# Reading a nanobody interface, change by change

The target is a saccharopine dehydrogenase NADP binding domain-containing protein from Bacillales, possibly just one domain of it.

Target sequence: MMKQDIVVVGGYGHVGGQICKMLGDVYPGRVYAAGRRLEQAESFCQTMNGKVKPLQLTADESVDWQWLERTKLVIMCIDQESPAFARKCLMNGTHYMDISAKGSFLSQLEKLNAESCEATGVLSVGLALV

Starting nanobody: QVQLQESGGGLVQAGGSLRLSCTYSGQTSSVFLMGWFRQAPGKERETVATILLIVGLTQYADAVKGRFTISRDNAKDTVYLEMNSLKPEDTAVYYCASLTNLLRLGSFGNWGQGTQVTVSS

Predicted structure:
Amino acid sequence: MMKQDIVVVGGYGHVGGQICKMLGDVYPGRVYAAGRRLEQAESFCQTMNGKVKPLQLTADESVDWQWLERTKLVIMCIDQESPAFARKCLMNGTHYMDISAKGSFLSQLEKLNAESCEATGVLSVGLALV
Amino acid sequence: QVQLQESGGGLVQAGGSLRLSCTYSGQTSSVFLMGWFRQAPGKERETVATILLIVGLTQYADAVKGRFTISRDNAKDTVYLEMNSLKPEDTAVYYCASLTNLLRLGSFGNWGQGTQVTVSS
Repeated sequence: MMKQDIVVVGGYGHVGGQICKMLGDVYPGRVYAAGRRLEQAESFCQTMNGKVKPLQLTADESVDWQWLERTKLVIMCIDQESPAFARKCLMNGTHYMDISAKGSFLSQLEKLNAESCEATGVLSVGLALV
Repeated sequence: QVQLQESGGGLVQAGGSLRLSCTYSGQTSSVFLMGWFRQAPGKERETVATILLIVGLTQYADAVKGRFTISRDNAKDTVYLEMNSLKPEDTAVYYCASLTNLLRLGSFGNWGQGTQVTVSS
């Protein structure tokens, strides 16, 4: 099973959109602009010549995690209230980078890094980016 | 691919200042993330500051926030770390690193050789 895709959560926002644009040029067709509003993701992606694809991602109702099986890296560009999403990524062998985390949430993500000695993924310290 | 060279380290008194430089060359258009890292003797390498080059977003470790500043000069392909109000605990080898290939994960792809910063009391 080959993980190749990059999923940018908040990918049609200001920061996430810039990341998607850059990564879409480097990895055409393997970058997803993800968020809760599919229509906004679709509108953003229409300007990308197929280099970036839309993905509706509703973490609270995520009963279908099949996209993780194809995903090498998740870049999180929106605030999260819990490290549960990051933990799930790591447990499925998907790398996780968070550029929005700060304060006590940043501390929670740092604990995942210390706890991940048996996890299959790597938590990149996007925490230092926030 | 991308080559990195640090400069600007040295010996400085506590409360003093230093400016580190990291020049990157090669396939620089694919550089996504640049960062400064440090490693003191007997300790694990830790993140000091990072900059997301495409949007200029910066982040700092709590221990250096308010004292250190990461910046970039795109015309010179250079990232700087301005270190003010230095403390003895800032003594370490400082490394510059870049992340350019997100599909070959497991480490930052390119590292400099490091520059020693020593802060005396």

The site is largely hydrophobic. Target helices supply V15, Q18, I19, M22, L23 and V26, strands supply I6, L73, I75, H95 and M97, and the loop residues include Q4, Y27, K72, I99 and G126 to L129.

All structures and binding outcomes here are computed, and experiments would be needed to confirm them. Each step is compared with the best design so far, the incumbent. Numbering is sequential along each chain and follows no antibody scheme.

## Step 1. S30E + L103F + L105I

These changes put an acid in the binder's CDR1 and alter two CDR3 leucines. The starting design has no reliable pose, so their original partners are unknown. The predicted outcome is no real change in binding. The variant cannot be placed reliably either, and the start remains the incumbent.

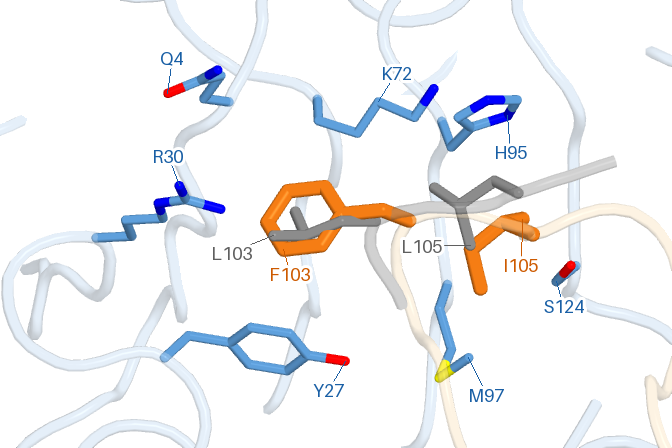
L103F + L105I near target Y27, K72, H95 and M97, with old side chains gray, new ones orange and target residues blue. These views use one predicted model apiece and draw its polar contacts as dashes; the discussion ignores those that don't recur across predictions.

## Step 2. L103F

Binder L103, its contacts still unknown, now becomes phenylalanine on its own. In the prediction, this binder performs like the incumbent. The ring seems tolerated, but the pose stays uncertain and the change is not kept.

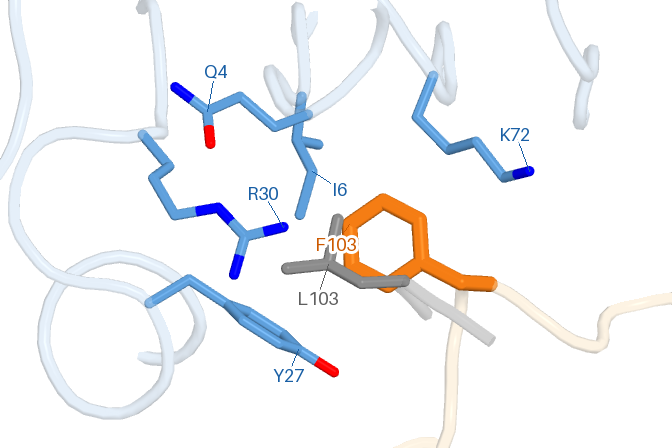
L103F beside target Q4, I6, Y27, R30 and K72.

## Step 3. L102S

The neighboring CDR3 leucine, also without assigned partners, becomes a small, polar serine. What L102S does, basically, is reduce predicted binding. Lost hydrophobic surface is a plausible cause, though there is no dependable pose to check it against. Leucine stays.

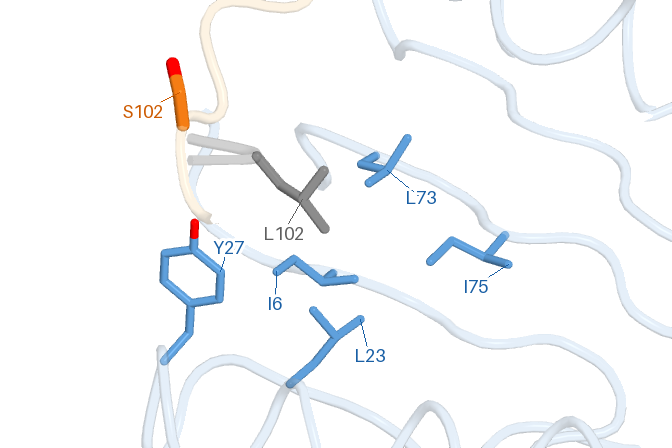
L102S among target I6, L23, Y27, L73 and I75.

## Step 4. F32L

This change removes an aromatic ring from CDR1, where contacts are likewise undefined. Versus the incumbent, the F32L variant is predicted to be the weaker binder. The ring may matter, but neither design is placed well enough to show why. F32 is retained.

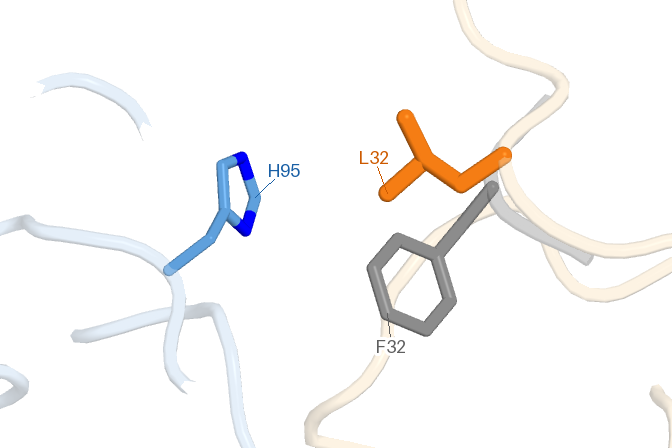
F32L with target H95, the old binder laid onto the new pose.

## Step 5. L102I

Binder L102, still unplaced, becomes its isomer isoleucine. The computed consequence is preserved binding. The pose remains unresolved, but the contrast with serine suggests that hydrophobic bulk is useful here. The incumbent stands.

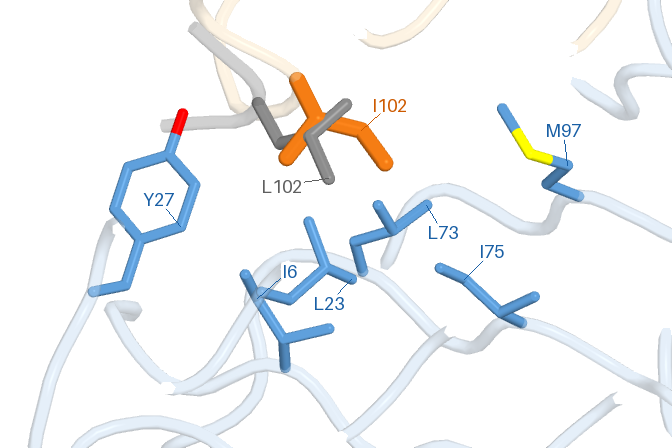
L102I among target I6, L23, Y27, L73, I75 and M97.

## Step 6. L52Y

A CDR2 leucine with no established contacts becomes a larger tyrosine. The variant's predicted affinity, set against the incumbent's, comes out behind. No trustworthy pose explains the loss, and the change is dropped.

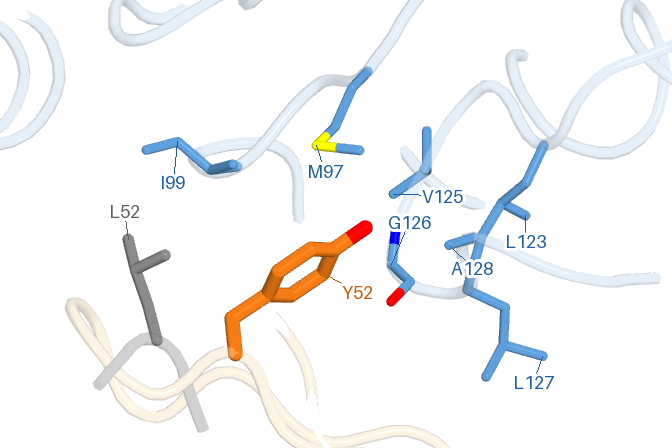
L52Y near target M97, I99 and V125 to A128.

## Step 7. I54V

Binder I54 in CDR2, its partners unknown, is shortened by one carbon. The outcome of I54V is a large predicted gain in binding, and the variant becomes the incumbent.

The complex now has a credible pose, with V54 resting against the target's helical Q18, I19 and M22. Valine keeps isoleucine's β-branched, hydrophobic character in a smaller volume, which may let CDR2 sit closer to the helix.

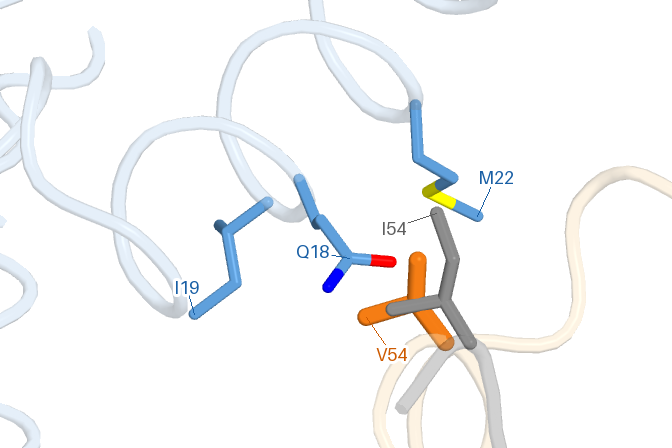
I54V beside target Q18, I19 and M22.

## Step 8. L52F

Binder L52, which lies against target I99 and L127, becomes phenylalanine. The binder bearing L52F is predicted to underperform the incumbent by a wide margin, and it loses its defined pose. Tyrosine also fares poorly here, so the likely problem is the bulky, rigid ring the two share. L52 stays.

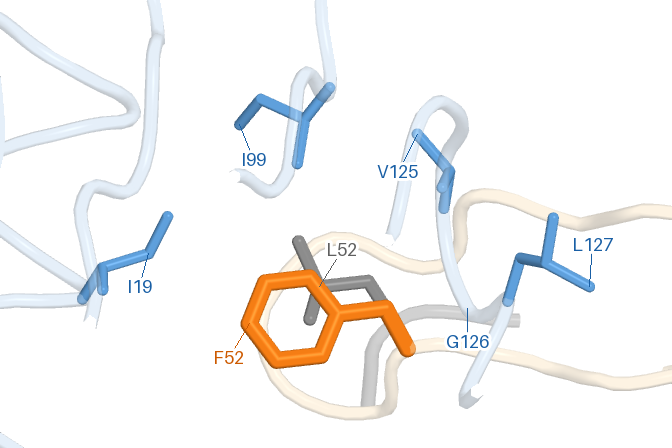
L52F near target I19, I99, V125, G126 and L127.

## Step 9. L102Y

Binder L102 nestles among target I6, L23, Y27 and L73, with a backbone hydrogen bond to Y27. What tyrosine does here is sharply reduce predicted binding.

The variant no longer docks convincingly and is discarded. Taken with serine and isoleucine, this suggests a pocket suited to a medium-sized aliphatic group, which serine would underfill and tyrosine would crowd.

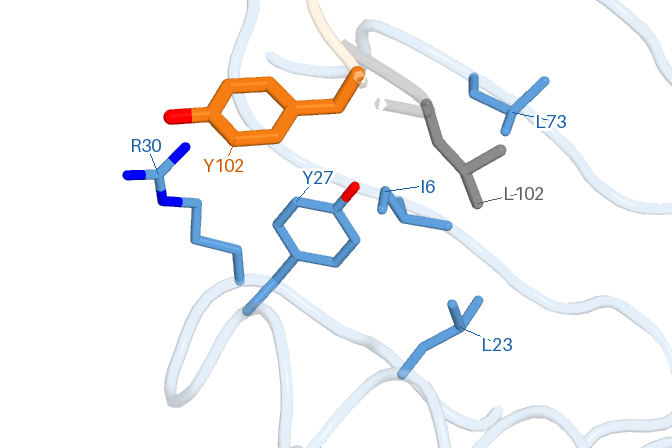
L102Y laid onto the earlier design's pose, with target I6, L23, Y27, R30 and L73.

## Step 10. F32M

Binder F32 contacts target I19, L23, I75 and M97, bridging helix and strands, and here becomes methionine. Versus the incumbent, this variant is expected to be much the weaker binder. Its placement becomes uncertain. Methionine is hydrophobic too, but a flexible chain probably cannot stand in for a broad, flat ring. F32 stays.

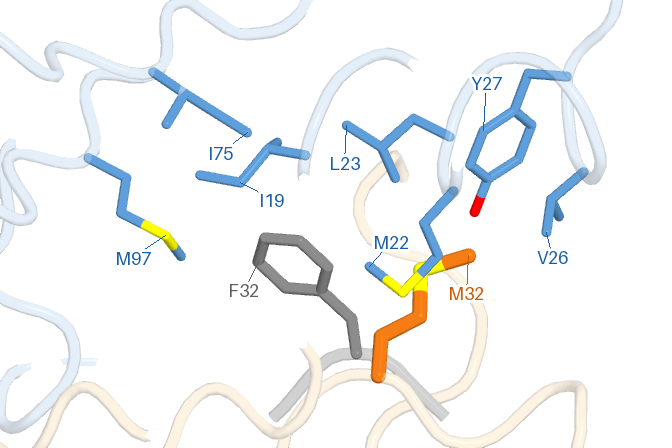
F32M among target I19, M22, L23, I75 and M97.

## Step 11. L103Y

Tyrosine replaces binder L103, which touches target I6, Y27, R30 and K72. The modelled consequence is preserved binding.

Y103 lies against Q4, Y27 and K72 and hydrogen-bonds to the Q4 backbone, giving up I6 and R30. The gains and losses may cancel, and a new hydrogen bond often adds little because its partners must first shed water. The incumbent keeps leucine.

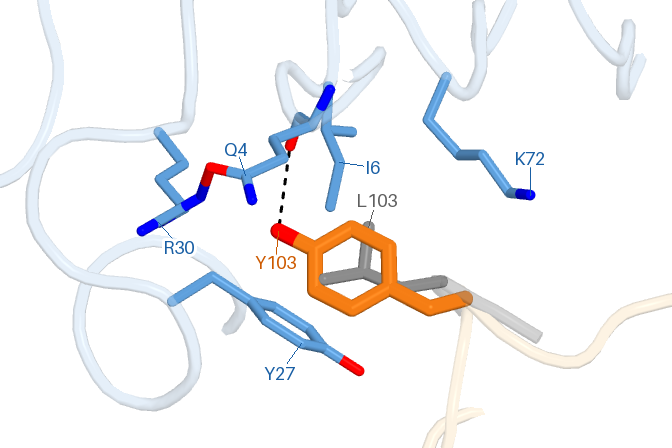
L103Y beside target Q4, I6, Y27, R30 and K72.

## Step 12. N101D

Binder N101 in CDR3 only grazes target Y27, and aspartate gives it a negative charge with little difference in shape. The variant's predicted affinity comes out ahead, making it the new incumbent.

D101 still only grazes Y27, while binder T47 picks up a contact with target L127. The local contacts do not explain the gain, though an effect on loop conformation is possible.

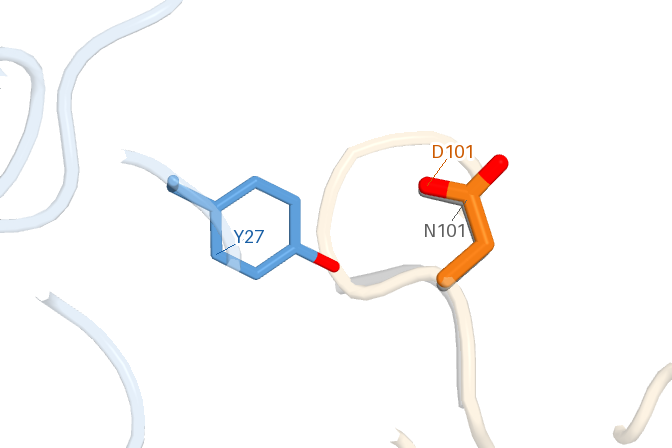
N101D beside target Y27.

## Step 13. F32L

Leucine is tried again at binder position 32, where the ring now meets target I19, M22, L23 and M97. The outcome is a large predicted loss of binding, and the change is dropped.

L32 touches M22 and Y27, and the pose shifts. Binder T50 loses its hydrogen bond to the target's G126 backbone, binder T100 loses its backbone hydrogen bond to target Y27, and binder L102 parts from target I6. The ring therefore seems to help position the rest of the interface.

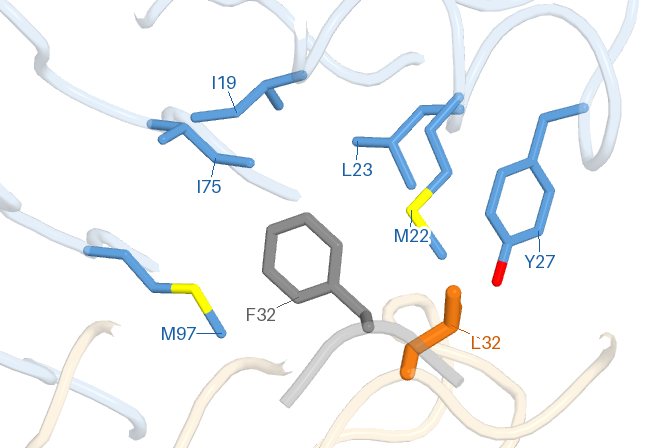
F32L among target I19, M22, L23, Y27, I75 and M97.

## Step 14. S29R + L57I + R104N

Each CDR receives a change. Binder S29 brushes target M22 and V26, L57 leans on target I99, and R104 has no lasting partner. The binder bearing all three is predicted to outperform the incumbent, and replaces it.

R29 still brushes the same residues, I57 now meets target V15 and L127, and N104 lightly touches target K72. Elsewhere, binder F32 gains target I75, L103 gains target Q4, and T47 lets go of L127. Repacking at position 57 could help, as could removing a positive charge near K72, but no change is tested alone and none can take the credit.

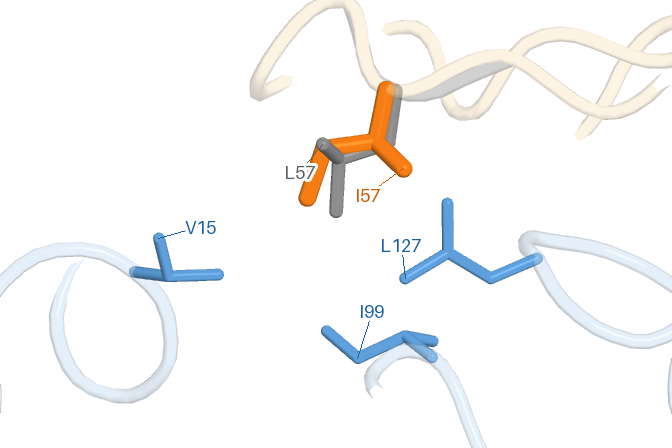
L57I with target V15, I99 and L127.

## Step 15. L33A

Binder L33 in CDR1 makes no persistent target contact and is trimmed to alanine. What L33A does, basically, is leave predicted binding as it was. A33 has no steady partner either, which may explain the tolerance, although binder F32 and L52 lose touch with target M22 and I19, respectively. The change is not kept.

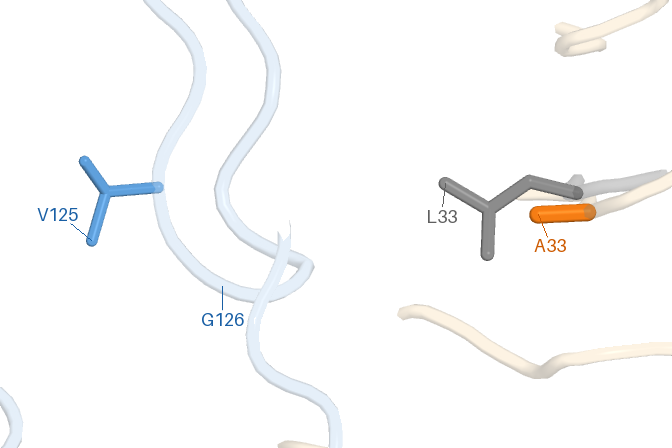
L33A with target V125 and G126.

## The resulting design

The best design comes from step 14 and carries S29R + I54V + L57I + N101D + R104N. It is predicted to bind far better than the start, with moderate confidence in the modelled interface.

Final sequence: QVQLQESGGGLVQAGGSLRLSCTYSGQTRSVFLMGWFRQAPGKERETVATILLVVGITQYADAVKGRFTISRDNAKDTVYLEMNSLKPEDTAVYYCASLTDLLNLGSFGNWGQGTQVTVSS

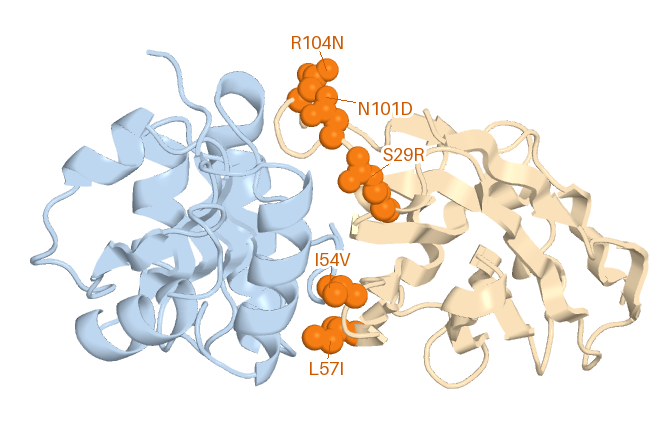
The whole final complex, with the target pale blue, the binder pale orange and side chains that differ from the start as orange spheres.

## What this target wants

The predictions favor hydrophobic side chains of closely matched size. Binder position 32 does best with phenylalanine, spanning target I19, M22, L23, I75 and M97. Position 102 suits leucine against target I6, L23, Y27 and L73, with backbone hydrogen bonds from binder T100 and L102 to Y27. Isoleucine looks comparable there, but is tested only before a pose emerges.

In CDR2, the favored residues are aliphatic: valine at 54 against the target helix and leucine at 52 against target I19 and I99. Binder V55, I57 and Q59 extend the interface over target V15, Q18 and L127 to L129, while binder L105 covers target L73 and H95, though none of these is probed alone. Position 103 accepts leucine or an aromatic ring. Aspartate is favored at 101, and R29, I57 and N104 are supported only as a set.

The predictions argue against aromatic rings at 52, serine or tyrosine at 102, a return to isoleucine at 54, and trading the ring at 32 for leucine or methionine.